# Mutating a minibinder against geranylgeranyl transferase type-2 subunit alpha

The target was geranylgeranyl transferase type-2 subunit alpha from Mucoromycotina.

Target sequence: MSDVHGVKRVRTTEEAIKARRQREAGKIEEYNKLVTQCHEKVQAQEYSTEALVITTRILESNPDYYTIWNLRRRILINGILKTTDEKRPVFVKELQLFMQLIQINPKSYWLWNHRRWCLETMPDPDWTGELGLVNKMLTMDGRNFHGWDYRRYVVGHLRAIAGSPEKEALIVQQEYDFTTQKINQSFSNYSAWHQRSKLLSEIVADMSTEEKNQVAKDGNQSEES

Starting binder sequence: SEEEELEEDFAQEFSSMSEEDLEVYAYLMKRADSRFYEFFEKHFGDSGDPSIAKLVAILRALS

All structures and binding effects were predicted from computer models, not measured.

## D9Y and Y25V

D9Y with Y25V likely made the binder much looser than the starting design, our first baseline. Binder Asp9, in helix 1, had hydrogen-bonded to target His194. Binder Tyr25, in helix 2, had hydrogen-bonded to target Ser197 and rested against Leu200, Ser201 and Val204. The variant could not be placed reliably on the target, so its contacts offered no explanation.

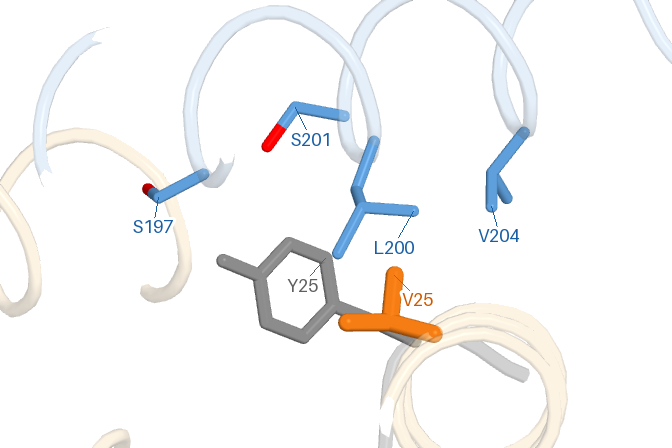
Y25V near target Ser197, Leu200, Ser201 and Val204, with the old side chain gray, the new one orange and target residues blue. Only one of the repeated predictions is pictured each time, with dashes for its possible hydrogen bonds; some don't hold up in repeat predictions, and the text doesn't count them.

## E20L and R35G

E20L with R35G appeared to have essentially no effect on predicted binding. In binder helix 2, Leu20 settled against target Lys212 and Asn213, which glutamate had only grazed. In helix 3, Gly35 gave up arginine's hydrogen bond to target Asn184. Either both changes mattered little or a gain offset a loss. The baseline stayed.

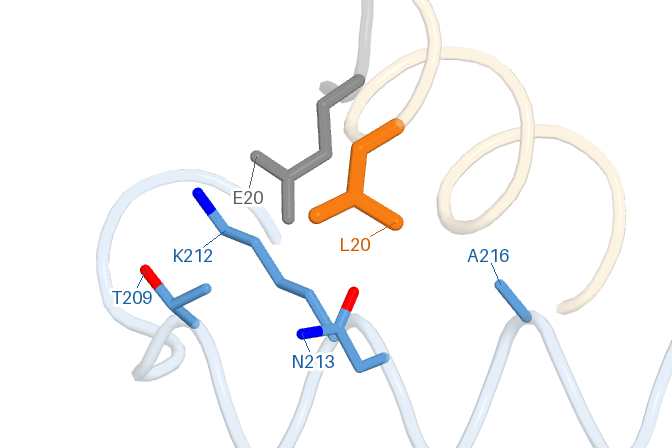
E20L beside target Lys212 and Asn213.

## E20A and D33Y

The predicted outcome for E20A with D33Y was a loss against the baseline. Binder Ala20 made no lasting contact. Asp33, in a binder loop, had formed a hydrogen bond with target Tyr176 and a salt bridge with Arg196; tyrosine instead leaned on Tyr176 and Leu200. Since Glu20 had contributed little contact, the lost charge pair was the more plausible cause.

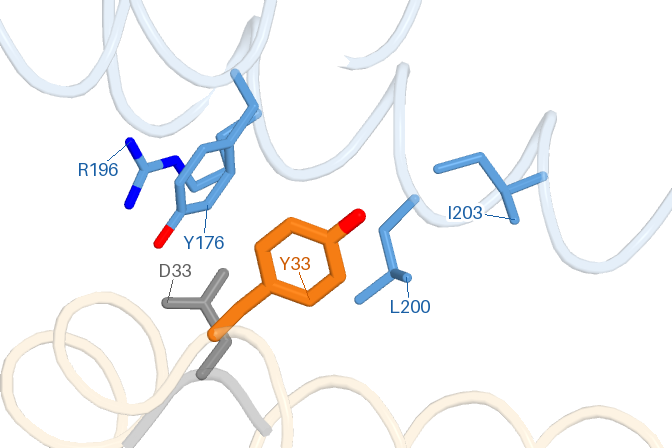
D33Y among target Tyr176, Arg196, Leu200 and Ile203.

## E38T and F39V

The sequence containing E38T and F39V was predicted to bind far more loosely than the baseline. Binder position 38 had no stable contact before or after. Its helix 3 neighbor Phe39 had reached three target aromatics, Phe187, Tyr190 and Trp193, whereas valine missed Tyr190. Several helix 1 contacts also shifted. A short, branched side chain probably could not replace the ring's broad surface.

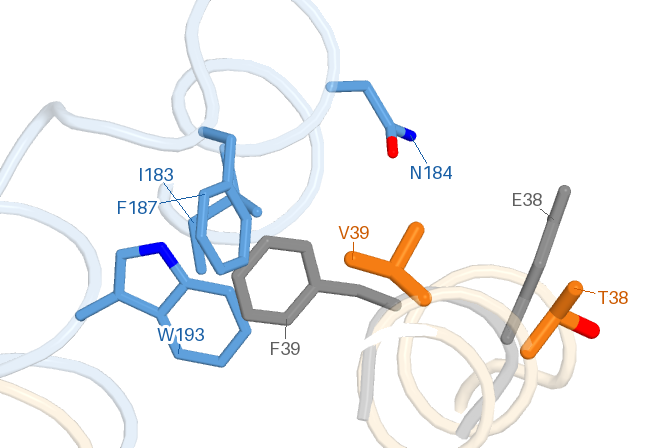
F39V and E38T near target Phe187 and Trp193, with the old binder superimposed on the new pose.

## L6Q and D33P

L6Q with D33P likely made a much looser binder than the baseline. In helix 1, binder Leu6 had lain against target Tyr190 and His194, but the polar glutamine retained only Tyr190. Proline at binder position 33 lost the bonds to target Arg196 and Tyr176 and would also restrict the loop. The salt bridge from binder Glu2 to target Arg143 disappeared too. Either mutation could have been responsible.

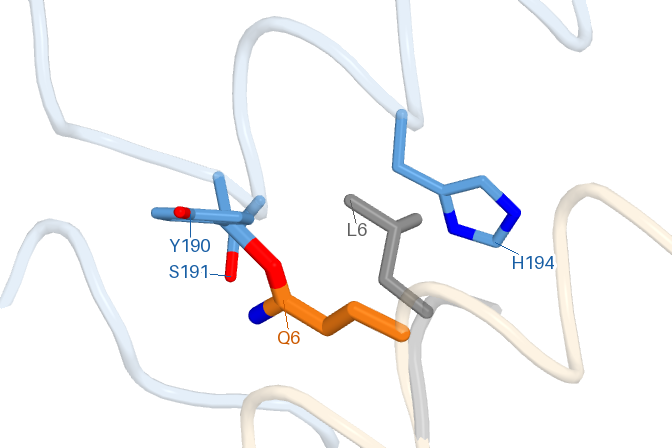
L6Q beside target Tyr190, Ser191 and His194.

## D9K and Y25L

D9K with Y25L appeared to improve predicted binding. Binder Lys9 stayed against target His194 and exchanged the hydrogen bond there for a salt bridge with Asp149, despite the nearby positive charge of Arg152. Binder Leu25 lost tyrosine's hydrogen bond to target Ser197 but still covered the hydrophobic Leu200 and Val204.

Both positions had also changed in the first variant, so the choice of side chains evidently mattered. Lysine offers reach and a charge complementary to Asp149, and leucine generally suits a helix better than valine, although their contributions were not separated. Both mutations entered the baseline.

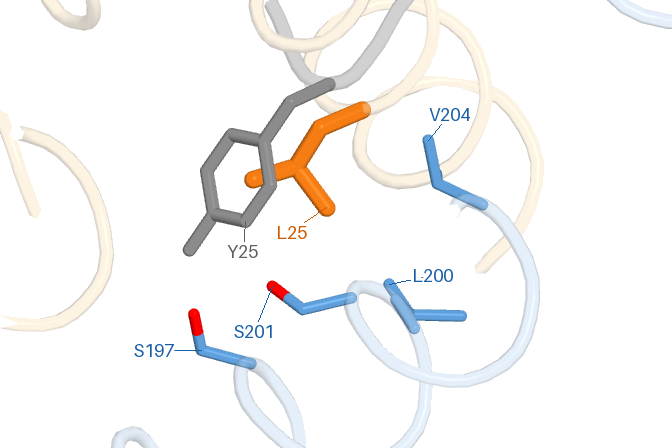
Y25L near target Ser197, Leu200, Ser201 and Val204.

## F39I and F44N

Against this new baseline, the predicted outcome for F39I with F44N was a large loss. Binder Ile39 kept target Phe187 and Trp193 but, like valine earlier, fell short of Tyr190. Further along helix 3, Asn44 gained a hydrogen bond to target Tyr190, where phenylalanine had made no persistent contact. Two large losses now pointed toward the ring at position 39, though each involved a second mutation.

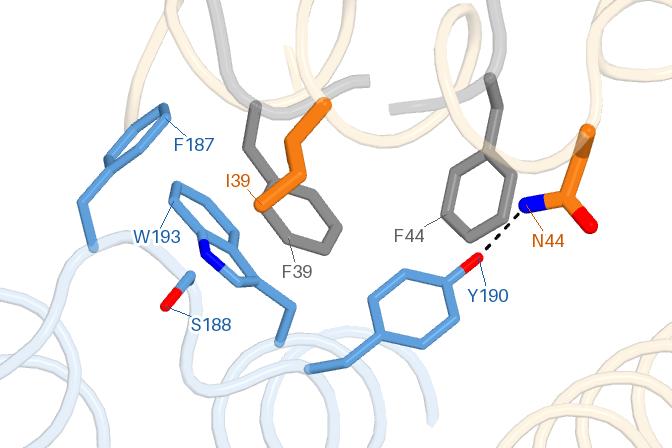
F39I and F44N beside target Phe187, Ser188, Tyr190 and Trp193.

## Y27L and R35V

The sequence containing Y27L and R35V bound much more loosely than the baseline in the predictions. In binder helix 2, Tyr27 had spanned target Val215, Asp218 and Gly219; leucine reached only Val215. Binder Arg35 had bonded to target Asn184 and lain along Phe187 and Trp193; valine kept only Trp193. The salt bridge from binder Lys9 to target Asp149 also vanished. Since glycine at position 35 had been tolerated in another context, losing arginine was not a sufficient explanation.

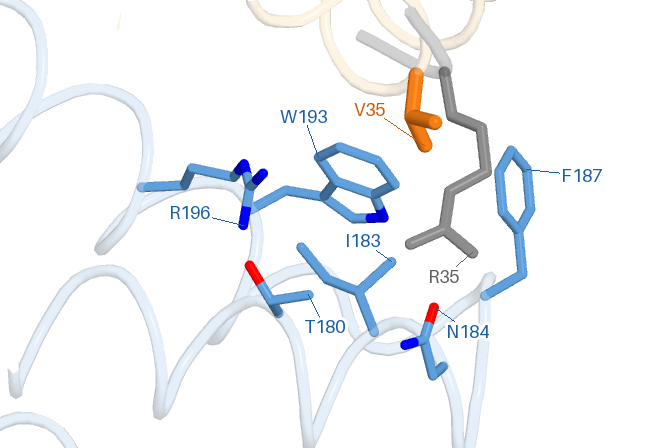
R35V among target Asn184, Phe187, Trp193 and Arg196.

## K9Q and R35A

K9Q with R35A likely loosened the binder relative to the baseline. Binder Gln9 touched target Phe145 and hydrogen-bonded to His194 but, being neutral, formed no salt bridge with Asp149. Binder Ala35 lost target Asn184 and Phe187 and only brushed Trp193. The result fitted a useful charge pair at position 9, without isolating it.

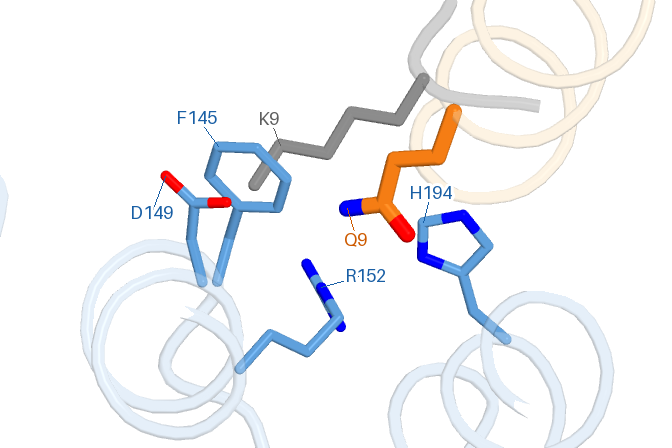
K9Q among target Phe145, Asp149, Arg152 and His194.

## F44L and L62F

F44L with L62F appeared to leave predicted binding about where it was. Neither phenylalanine nor leucine at binder position 44 engaged the target consistently. In helix 4, binder Leu62 had skimmed target Gly219, and phenylalanine merely skimmed Glu223. These hydrophobic exchanges presumably lay too far from the target to matter, and neither was kept.

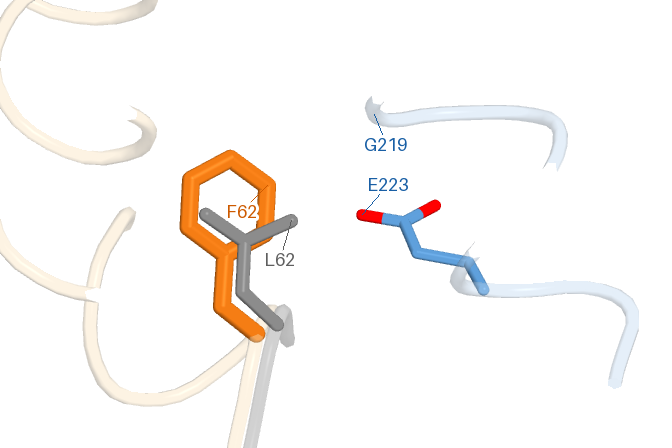
L62F near target Gly219 and Glu223.

## E3K and F44Y

The predicted outcome for E3K with F44Y was a gain over the baseline. Binder Lys3, in helix 1, rested on target Tyr190 as glutamate had. Binder Tyr44 now met that same ring, which Phe44 had not steadily reached. Elsewhere, binder Lys9 gained contact with target Phe145, and binder Leu28 with target Ile203.

Fuller enclosure of Tyr190 was a plausible reason, and lysine can also interact favorably with an aromatic face. Neither mutation was tested alone, and both were carried into the baseline.

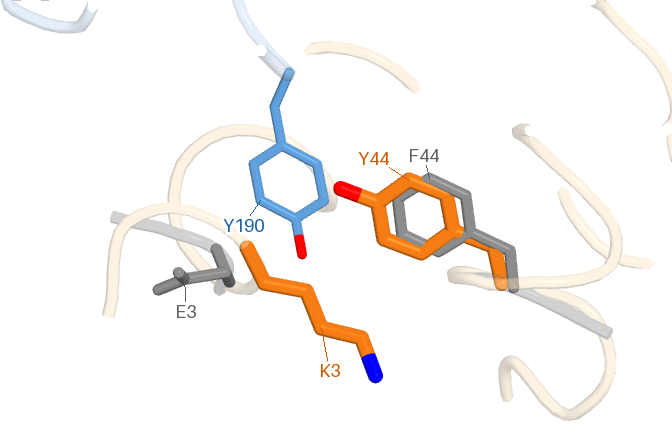
E3K and F44Y around target Tyr190.

## E23K and A32S

The sequence containing E23K and A32S was predicted to bind about as tightly as the updated baseline. In binder helix 2, position 23 stayed clear of the target with either charge. Ala32 had nestled against target Tyr176 and Leu200, with a backbone hydrogen bond to Tyr176, while serine touched both only lightly. The contacts did not explain why this cost so little. The baseline was retained.

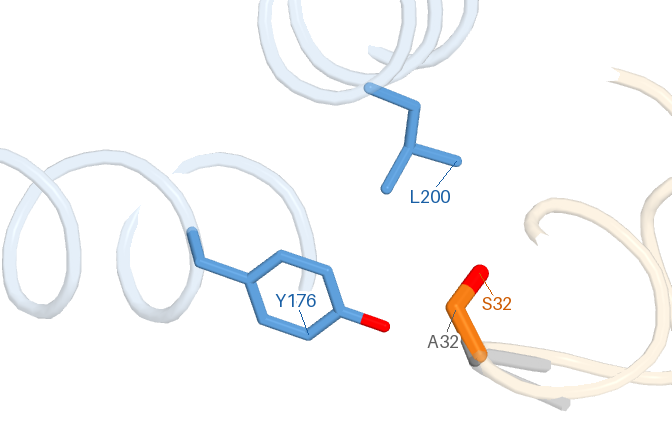
A32S beside target Tyr176 and Leu200.

## Y27R and L55M

Y27R with L55M likely made the binder neither tighter nor looser than the baseline, which stood. Binder Arg27 preserved tyrosine's contact with target Val215 and added Ala216, probably using the hydrocarbon stretch of its long side chain. Binder position 55, in helix 4, made no regular contact as leucine or methionine.

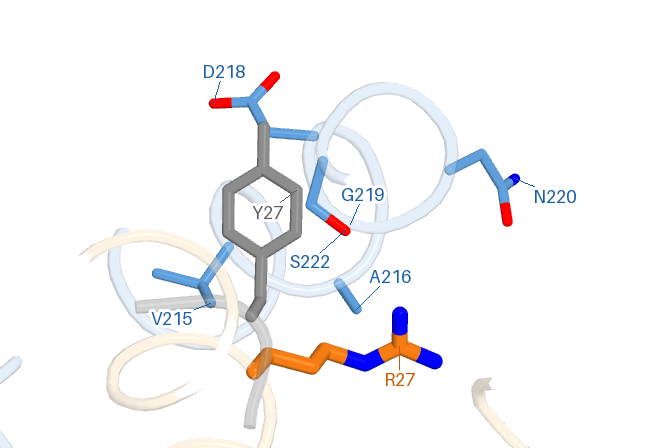
Y27R near target Val215, Ala216, Asp218 and Gly219.

## V24E and K30R

V24E with K30R appeared to impair predicted binding severely. In binder helix 2, Val24 had sat among target Val204, Met207, Lys212 and Val215; glutamate kept only the first two. Binder position 30 stayed off the interface with either basic residue. The likelier cause was therefore placing a carboxylate, which is costly to strip of water, in a largely hydrophobic patch.

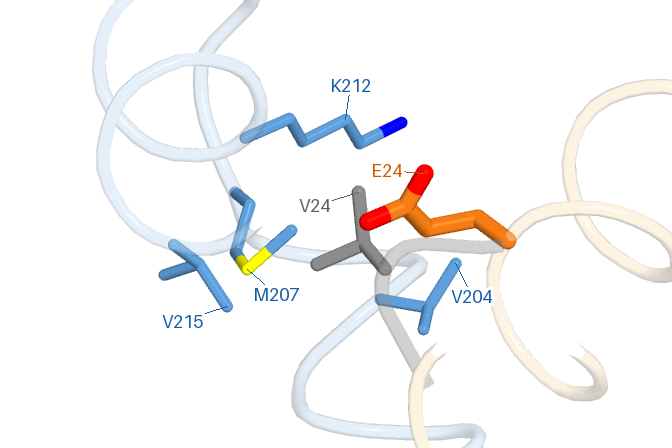
V24E among target Val204, Met207, Lys212 and Val215.

## Y27R and E38L

The predicted outcome for Y27R with E38L was a wash, leaving the baseline in place. Binder Arg27 again lay against target Val215 and Ala216. Binder Glu38 had rested on target Phe187 in this baseline, and leucine made only glancing contact. Two neutral results with arginine suggested that position 27 did not require an aromatic ring.

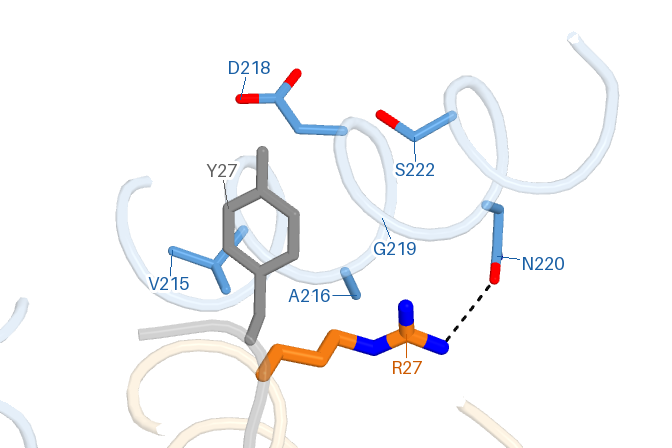
Y27R with target Val215, Ala216 and their neighbors.

## L25G and R35M

The sequence containing L25G and R35M was predicted to bind more loosely than the baseline. Glycine at binder position 25 nearly abandoned target Leu200 and Val204, and it also tends to destabilize helices. Binder Met35 lost the hydrogen bond to target Asn184 but lay against Thr180, Ile183 and Trp193. The uncovered hydrophobic patch was a reasonable suspect, though the mutations were not separated. Neither was kept.

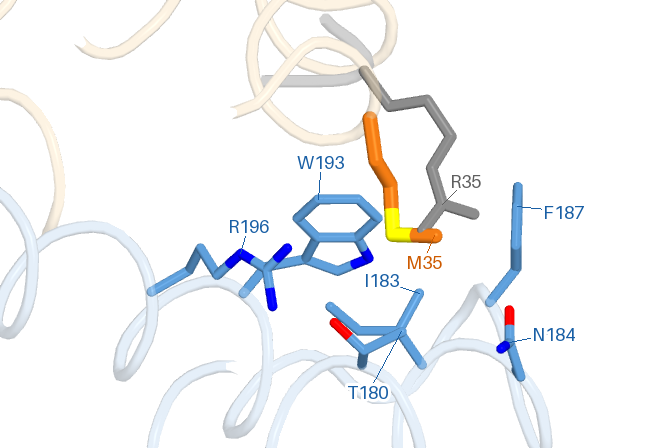
R35M among target Thr180, Ile183, Asn184 and Trp193.

## The final design

The best design overall carried E3K, D9K, Y25L and F44Y. It was predicted to bind better than the start, with a confidently modelled interface.

Final binder sequence: SEKEELEEKFAQEFSSMSEEDLEVLAYLMKRADSRFYEFFEKHYGDSGDPSIAKLVAILRALS

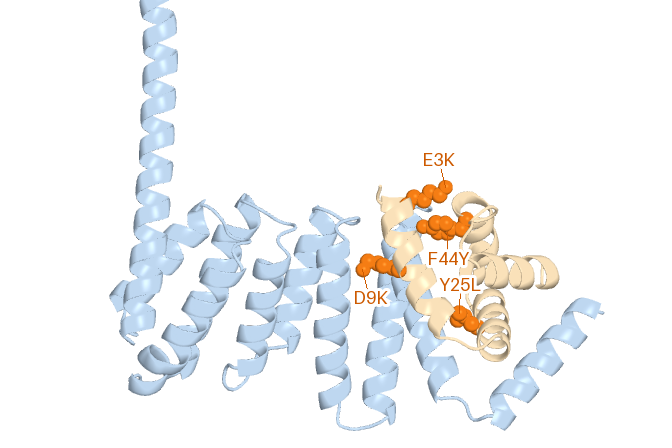
The final complex, with the target pale blue, the binder pale orange and the side chains that differ from the start as orange spheres.

## What this target wants from a binder

Because mutations came in pairs, these preferences remain inferences. The predictions favored surrounding the target's aromatic cluster of Phe187, Tyr190 and Trp193, with binder Phe39 contacting all three and Lys3, Leu6 and Tyr44 gathering around Tyr190. Binder Phe10 and Phe36 also met Trp193 but were never varied. On the hydrophobic stretch containing target Leu200, Val204, Met207 and Val215, the predictions favored nonpolar side chains, namely binder Val24 and Leu25.

The favored charge pairs joined binder Lys9 to target Asp149 and binder Asp33 to target Arg196. Arg35 seemed the safest choice near target Asn184, though one variant did without it at no cost. Binder position 27 accepted tyrosine or arginine, and changes at 23, 55 and 62 made little difference.

The predictions argued against small branched residues at binder position 39, a negative charge at 24, valine or glycine at 25, and replacing Asp33. Glutamine at 6, tyrosine at 9 and leucine at 27 also warranted caution, each having appeared only in a variant with a large predicted loss.